The feature to notice first on this target is an arginine on an exposed helix, with a second arginine right beside it and several more within reach. Together they give one side of the binding site a strong positive charge. The target is a DUF3793 family protein from Atopobiaceae, and the sequence used here may be only one domain of it. The binder is a nanobody, a single antibody domain that reaches its target mainly through three loops, CDR1, CDR2 and CDR3. Every structure and every outcome described below is computed, and none has been measured in an experiment.

Target sequence: MSGNDALEVRRTFGVLEGCDEAESELCREFAETLVRRASAVICGAKPVALYSWCVRDAREMWPESVLEAKLGELFEVYRAALRDHGLEIEPLHFSRSRVMTMAYRPRLVEDVLSDPRNRAFLARSGYCVDGAEGLVRSMRLRLLAFYQTREKDACTCSKAAAHGFPASSEQGFPHEMGLLFGYPLEDVRGFISGGKATCRGAWISYGDVAKSRRRFEALSRIERECRGRYRAGATLGALLESA

Starting binder sequence: EVQLQASGGGLVQAGGSLRLSCAASGRTDDSDTMAWFRQAPGKEREFVTAINELFGSTSYTDSVKGRFTISRDNAKNTVYLEMNSLKPEDTAVYYCATSEGSYPFGGFDENAYNYWGQGTQVTVSS

Predicted structure:
Amino acid sequence: MSGNDALEVRRTFGVLEGCDEAESELCREFAETLVRRASAVICGAKPVALYSWCVRDAREMWPESVLEAKLGELFEVYRAALRDHGLEIEPLHFSRSRVMTMAYRPRLVEDVLSDPRNRAFLARSGYCVDGAEGLVRSMRLRLLAFYQTREKDACTCSKAAAHGFPASSEQGFPHEMGLLFGYPLEDVRGFISGGKATCRGAWISYGDVAKSRRRFEALSRIERECRGRYRAGATLGALLESA
Amino acid sequence: EVQLQASGGGLVQAGGSLRLSCAASGRTDDSDTMAWFRQAPGKEREFVTAINELFGSTSYTDSVKGRFTISRDNAKNTVYLEMNSLKPEDTAVYYCATSEGSYPFGGFDENAYNYWGQGTQVTVSS
């Protein structure tokens, strides 16, 4: 990846004023991780990607409060730049040197809601279905609760075994997000209800095998192509424009 | 670039137990899913189990549910597979794998995995 334009989204390093070598590396890691982990969202194939970004090296360079401030500034700069390309980026949770990150395209989230069956399913499950903003907000709240519960469990895990614990495991991941990851409603419902799988790939299918395999391969191809272009020197901006 | 080293295989009597380890090095901090696959002689490689830290989930193929347990030590970047009540049909080379992609619910397809270990042989005698 080209170092001098790796962060084209912020095209002038003057936006991150006082950007030294360490700050430049943090921005490069952000962009590389975004492309690697959210390539299908960048290329317009998925509404939402959820991933963690490990900042362990940066934590060793800066005190935690300084790092949190730098991450906040970084996310604000990239959020502003990425919005011009129809992509939103949000940090959900910072714990144990990991930033849990959501990248999404509001336009594609609206497409999920345009199917009345998806809307009805999400509404019955307690999500806001008035539009992409409301849906993402209600999903974010459940994700935050899930990650905060896991953080508490990690702090007490060695002592919980004696009591037949854990009570906090009731805060499961909101699997309804599968619709936002681009999975068919049938497959999301099948997974949640514990149905009989028909095939497995990037997710579990409960429907037509041939159709599901074509969807798995199409997604895999898009991800490989997007990552390949980035490794060959395409900028993040160029990837976003071809979506 | 991730490098994976699987170990802990061996010969065991039916009903016995083994613990496999998969140590990861390189840029493993970005991998959310680590998995075990296995390949019996003359068969295609099949999914056994996966653990996803981001979603707090584990998954198992039906034939190992209740007998196998996957766990992860993030401090050591190591994934373990505790195998109990072993059967002759569990005989296979066991491979660990990680994925760079984000695959919630997922990663049952070997094509979802970017990095693979060399495998470790498990043989269960009757």

Residues are numbered sequentially along each chain, so the binder's numbers do not follow an antibody numbering scheme. The arginine pair is the target's Arg36 and Arg37. In the starting model, the binder's Asp32 in CDR1 forms a salt bridge with Arg37 and a hydrogen bond to the target's Ser52. In CDR2, Glu53 pairs with the target's Arg150, while Leu54 and Phe55 cover a greasy stretch that includes the target's Leu50, Tyr147, Phe173 and Phe181. CDR3 does the rest: Ser102 hydrogen-bonds to the backbone of Leu50, Phe105 sits among the target's His175, Gly178, Tyr183 and Phe191, and Phe108 lies against Arg200 and Ile204. Each design below makes one substitution in the best design so far, and is compared with it.

The first design is G106S, in CDR3. The interaction made by the G106S variant is predicted to lose strength against the starting design. Gly106 sits between two residues that both face the target, and it makes only slight contact with the target's Ala202. With serine there, the model no longer places the residue dependably. A likely reason is size: glycine has no side chain, and even a small one may be too much in this tight spot. Gly106 stays.

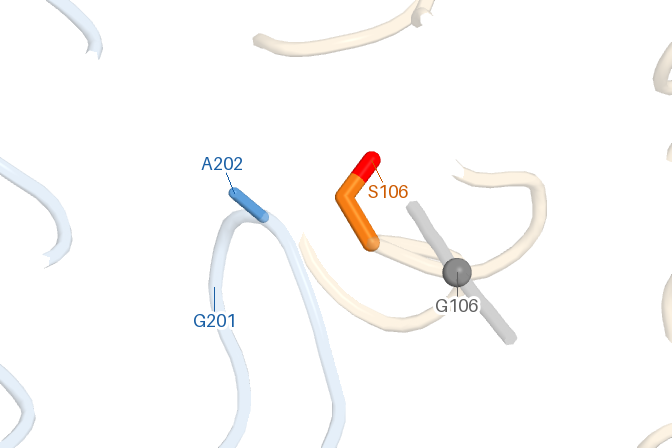
Close-up of G106S, with the old side chain in gray, the new one in orange and the target's Gly201 and Ala202 in blue. Only one of the repeated predictions is pictured each time, with dashes for its possible hydrogen bonds; the description keeps to bonds found in a majority of the models.

The next design is F105P, one position earlier in the same loop. The model suggests that F105P leaves affinity for the target lower than before. Phe105 lies against the target's His175, Gly178, Tyr183 and Phe191, a largely aromatic group. Proline is not placed there with any confidence, so its contacts cannot be read. The loss probably reflects the missing aromatic ring, which proline's small ring cannot replace. Phe105 stays.

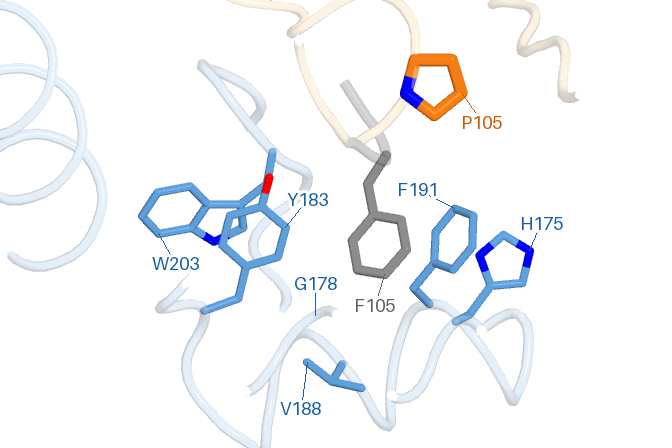
Close-up of F105P, the variant laid onto the earlier design's pose, with the target's His175, Gly178, Tyr183, Val188, Phe191 and Trp203.

The same position is changed again in F105Y. Affinity for the target after F105Y is predicted to be improved. Tyr105 keeps its ring against the target's His175, Tyr183 and Phe191, touches Ile204 as well, and adds a hydrogen bond to His175. The contact with Gly178 is no longer listed. Tyrosine is phenylalanine plus a hydroxyl group, so the gain plausibly comes from adding a polar contact while keeping the aromatic one. Tyr105 is carried forward.

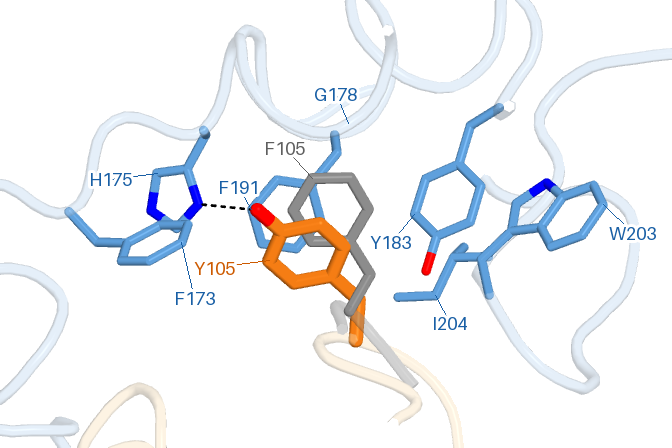
Close-up of F105Y, with the target's Phe173, His175, Gly178, Tyr183, Phe191, Trp203 and Ile204.

F55W moves to CDR2. In terms of predicted binding, F55W is a large step backward from the best design so far. Phe55 rests on two target phenylalanines, Phe173 and Phe181. Tryptophan is also aromatic and greasy, yet the model finds no dependable placement for it. Its larger ring system may not fit the space that phenylalanine fills, though without a trustworthy pose the contacts cannot confirm this. Phe55 stays.

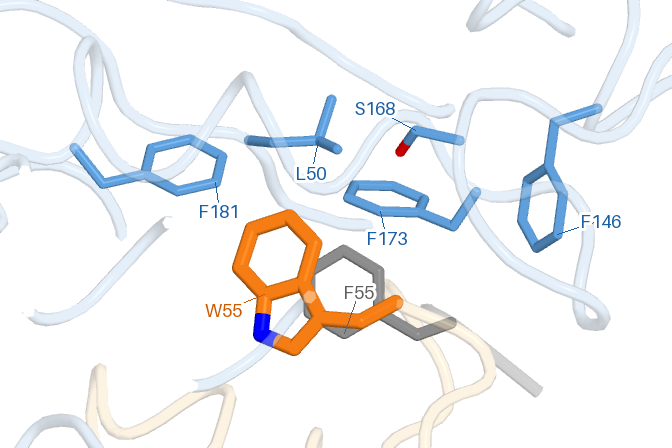
Close-up of F55W, with the target's Leu50, Phe146, Ser168, Phe173 and Phe181.

P104L returns to CDR3, next to Tyr105. The interaction made by the P104L variant is predicted to gain strength over the best design so far. Pro104 touches the target's Phe181 and Tyr183. Leu104 keeps both and also reaches Phe173. Leucine's longer, more flexible greasy side chain probably covers more of this aromatic surface than proline can. Leu104 is carried forward.

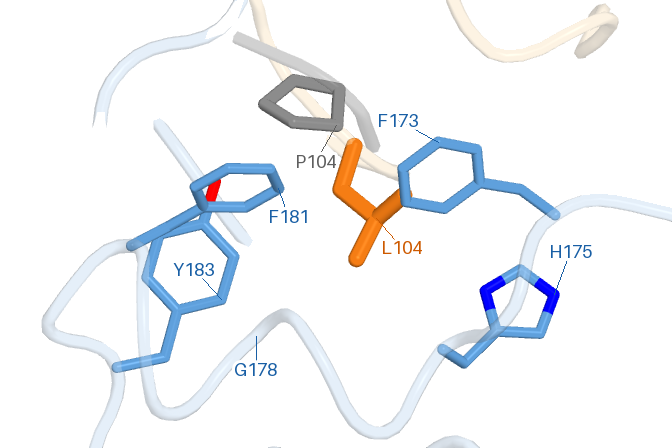
Close-up of P104L, with the target's Phe173, His175, Gly178, Phe181 and Tyr183.

In Y105L, the residue introduced by F105Y is replaced. The model suggests that Y105L leaves affinity for the target far lower than before. The local contacts do not show why: in this comparison both tyrosine and leucine lie against the target's Phe191 and Ile204. The visible losses are in CDR1, where the backbone of Asp30 no longer hydrogen-bonds to Arg37, and Asp32 loses its hydrogen bonds to the side chain and backbone of Ser52. Leucine has neither an aromatic ring nor a hydroxyl group, which may matter more than the contact list suggests. Tyr105 stays.

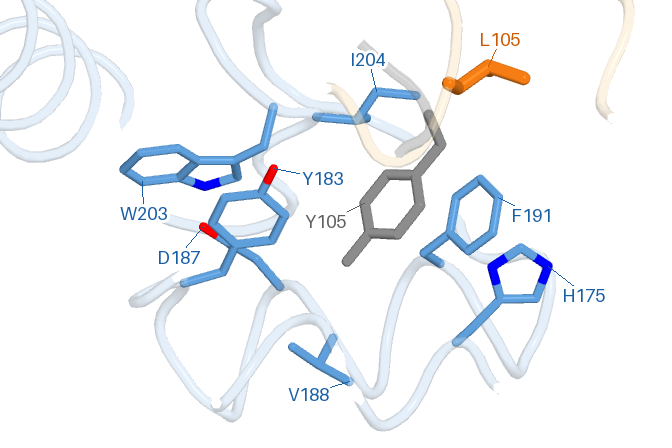
Close-up of Y105L, with the target's His175, Tyr183, Asp187, Val188, Phe191, Trp203 and Ile204.

F108V changes the far side of CDR3. Affinity for the target after F108V is predicted to be reduced. Phe108 lies against the target's Arg200 and Ile204, while Val108 makes only a glancing contact with Arg200. Asp32 also loses its hydrogen bond to the backbone of Ser52. Valine is much smaller than phenylalanine, so it most likely leaves part of this surface uncovered. Phe108 stays.

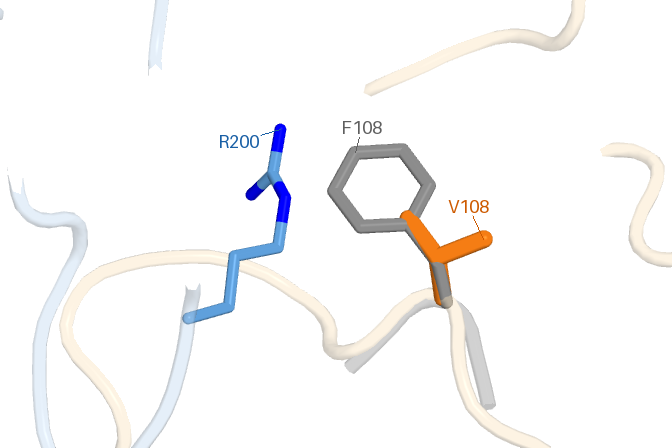
Close-up of F108V, the old binder laid onto the new pose, with the target's Arg200.

S102G removes a side chain near the start of CDR3. In terms of predicted binding, S102G is a step backward from the best design so far. The side chain of Ser102 hydrogen-bonds to the backbone of the target's Leu50, and glycine makes no lasting contact at all. Elsewhere, the binder's Glu100 exchanges a salt bridge with Arg227 for one with Arg36, Asp32 loses its hydrogen bond to the backbone of Ser52, and Leu104 loses Tyr183. The simplest reading is that glycine has no side chain with which to make the bond to Leu50. Ser102 stays.

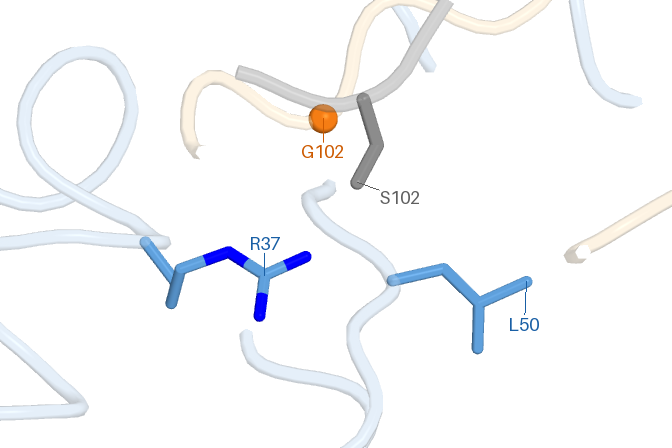
Close-up of S102G, with the target's Arg37 and Leu50.

G106Y goes back to the glycine tested first. The interaction made by the G106Y variant is predicted to lose much of its strength against the best design so far. Gly106 lies close to the target's Gly201, Ala202 and Trp203. Tyr106, despite its size, makes only slight contact with Gly201, and the whole binder settles differently. Tyr103 gains a hydrogen bond to Glu223 and Tyr105 gains one to the backbone of His175, but the CDR1 hydrogen bonds from Asp30 to Arg37 and from Asp32 to Ser52 disappear. A bulky side chain probably cannot be housed here without moving the binder. Gly106 stays.

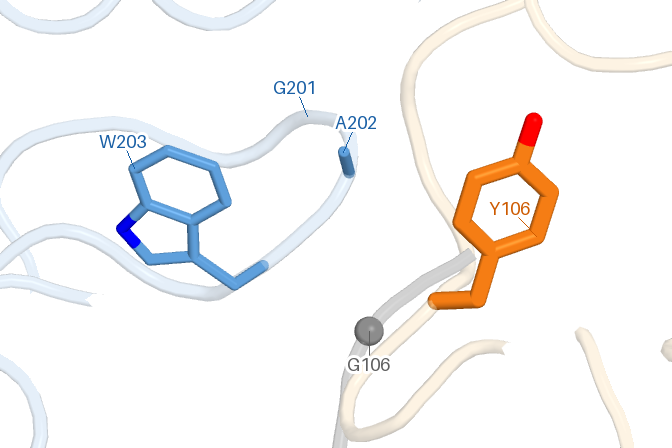
Close-up of G106Y, with the target's Gly201, Ala202 and Trp203.

A112L lies near the end of CDR3. The model suggests that A112L leaves affinity for the target far higher than before. Ala112 has no lasting contact with the target, whereas Leu112 rests against Ala202. Around it, Tyr103 gains a hydrogen bond to Glu223, Asp109 now contacts Gly201, and Glu100 exchanges its salt bridge with Arg227 for one with Arg36. The larger greasy side chain probably reaches a surface that alanine is too short to touch, although the neighboring changes may share in the effect. Leu112 is carried forward.

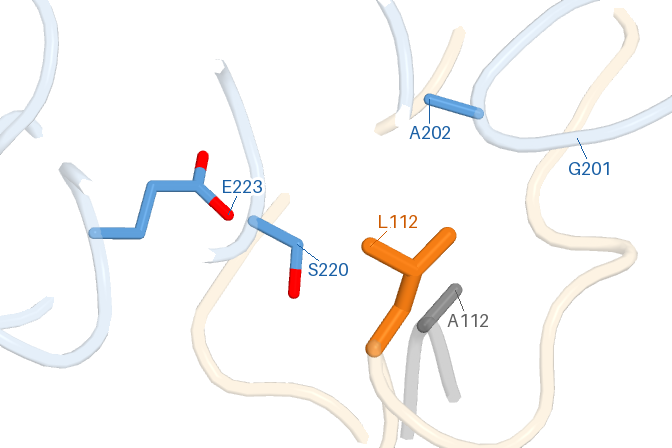
Close-up of A112L, with the target's Gly201, Ala202, Ser220 and Glu223.

Y105R puts a charged side chain at position 105. Affinity for the target after Y105R is predicted to be greatly reduced. Tyr105 hydrogen-bonds to the target's His175 and lies against both His175 and Phe191. Arg105 keeps only Phe191. Arginine is long enough to reach, but it lacks the aromatic ring and brings a positive charge into a mostly aromatic setting, which probably suits it poorly. Tyr105 stays.

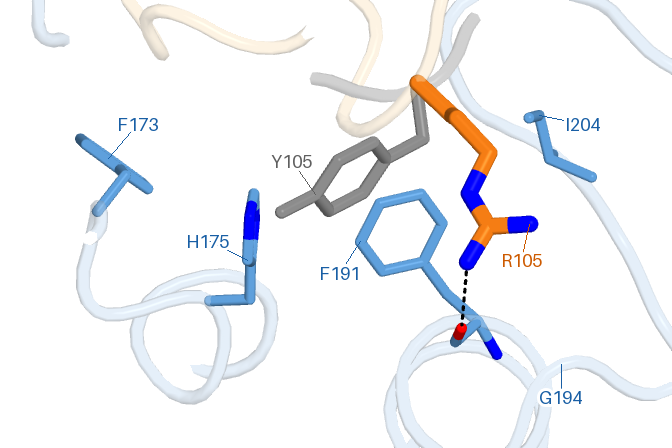
Close-up of Y105R, with the target's Phe173, His175, Phe191, Gly194 and Ile204.

S102N revisits the position facing Leu50. In terms of predicted binding, S102N is an improvement over the best design so far. In this comparison Ser102 only grazes Leu50, while the side chain of Asn102 hydrogen-bonds to its backbone. The charged contacts of CDR1 also rearrange: Asp29 leaves Arg56 for Arg36 and Arg37, and Asp30 leaves Arg36 for Arg56. The backbone of Glu100 loses its hydrogen bond to Arg37. Asparagine's longer polar side chain may hold the bond to Leu50 more steadily than serine's. Asn102 is carried forward.

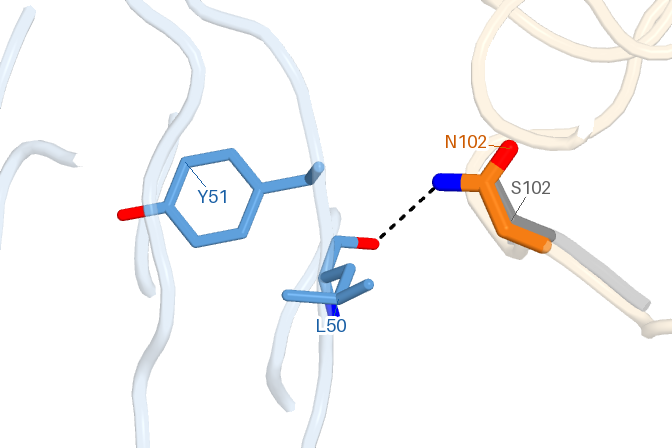
Close-up of S102N, with the target's Leu50 and Tyr51.

G56S adds a small polar side chain in CDR2. The interaction made by the G56S variant is predicted to keep about the same strength as the best design so far. Gly56 only brushes the target's Phe146 and Arg150, and Ser56 gains a hydrogen bond to Arg150. Meanwhile Arg27 picks up a salt bridge with the target's Glu32, Asp29 trades Arg36 and Arg37 for Arg56, and Asp30 trades Arg56 for Arg37. The new hydrogen bond may simply be offset by this reshuffling. Gly56 stays.

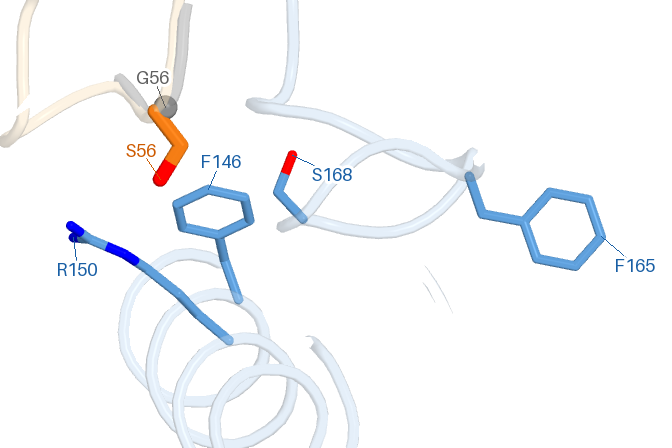
Close-up of G56S, with the target's Phe146, Arg150, Phe165 and Ser168.

L54F enlarges a greasy side chain in CDR2. The model suggests that L54F leaves affinity for the target lower than before. Local contacts do not explain this, because Phe54 keeps Leu54's contacts with Leu50, Tyr51 and Met100, adds Ser52 and Tyr147, and retains the backbone hydrogen bond to Tyr147. Tyr105 even gains Tyr183 and Ile204. The losses are in CDR1: the salt bridges from Asp29 to Arg36 and from Asp30 to Arg56, and a backbone hydrogen bond from Asp30 to Arg98. The bulkier ring may cost more in those charged contacts than it gains locally. Leu54 stays.

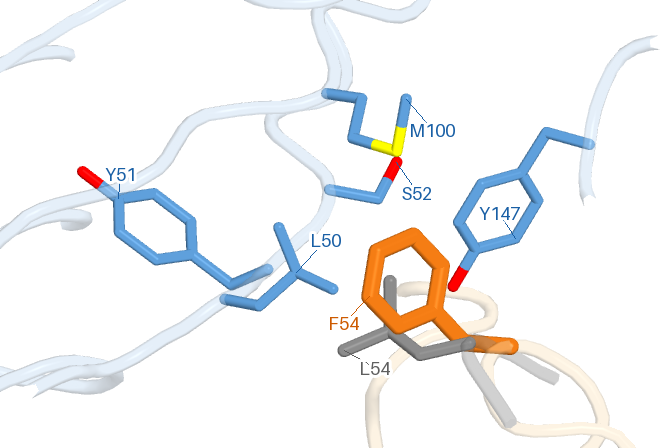
Close-up of L54F, with the target's Leu50, Tyr51, Ser52, Met100 and Tyr147.

The best design overall is therefore the one that carries S102N + P104L + F105Y + A112L, and it is predicted to bind far better than the starting design.

Final binder sequence: EVQLQASGGGLVQAGGSLRLSCAASGRTDDSDTMAWFRQAPGKEREFVTAINELFGSTSYTDSVKGRFTISRDNAKNTVYLEMNSLKPEDTAVYYCATSEGNYLYGGFDENLYNYWGQGTQVTVSS

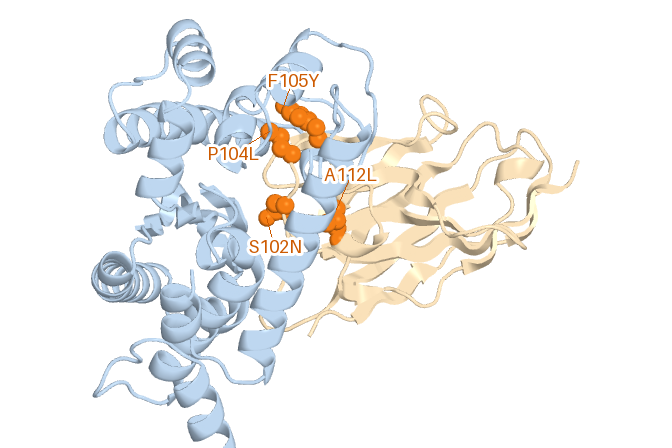
The whole final complex, with the target in pale blue, the binder in pale orange and the side chains that differ from the start shown as orange spheres.

What this target appears to want is a binder with acid at one end and well-fitted greasy and aromatic side chains at the other. In the final model, Asp29, Asp30, Asp32 and Glu100 face the target's Arg36, Arg37, Arg56, Arg98 and Arg227, and Glu53 pairs with Arg150. None of these acids was itself varied, so their value is inferred from the contacts, but negative charge is the natural match for so many arginines. By the same logic, extra positive charge on the binder near this cluster is best avoided.

Position 105 is the most thoroughly tested, and the predictions favor an aromatic ring there, ideally with a hydroxyl group near His175: tyrosine does better than phenylalanine, while proline, leucine and arginine all do worse. Position 102 favors a polar side chain that can reach the backbone of Leu50, with asparagine ahead of serine and serine ahead of glycine. Leucine is favored over proline at 104, against Phe173, Phe181 and Tyr183, and over alanine at 112, against Ala202.

More bulk is not always better. Phenylalanine is favored over tryptophan at 55 and over valine at 108, and leucine over phenylalanine at 54. Position 106 is best left as glycine, since both a small and a large side chain are predicted to weaken binding. Position 56 tolerates serine but gains nothing from it. For a next round, the predictions favor keeping these contacts intact and checking that any new one does not disturb the charged pairings of CDR1.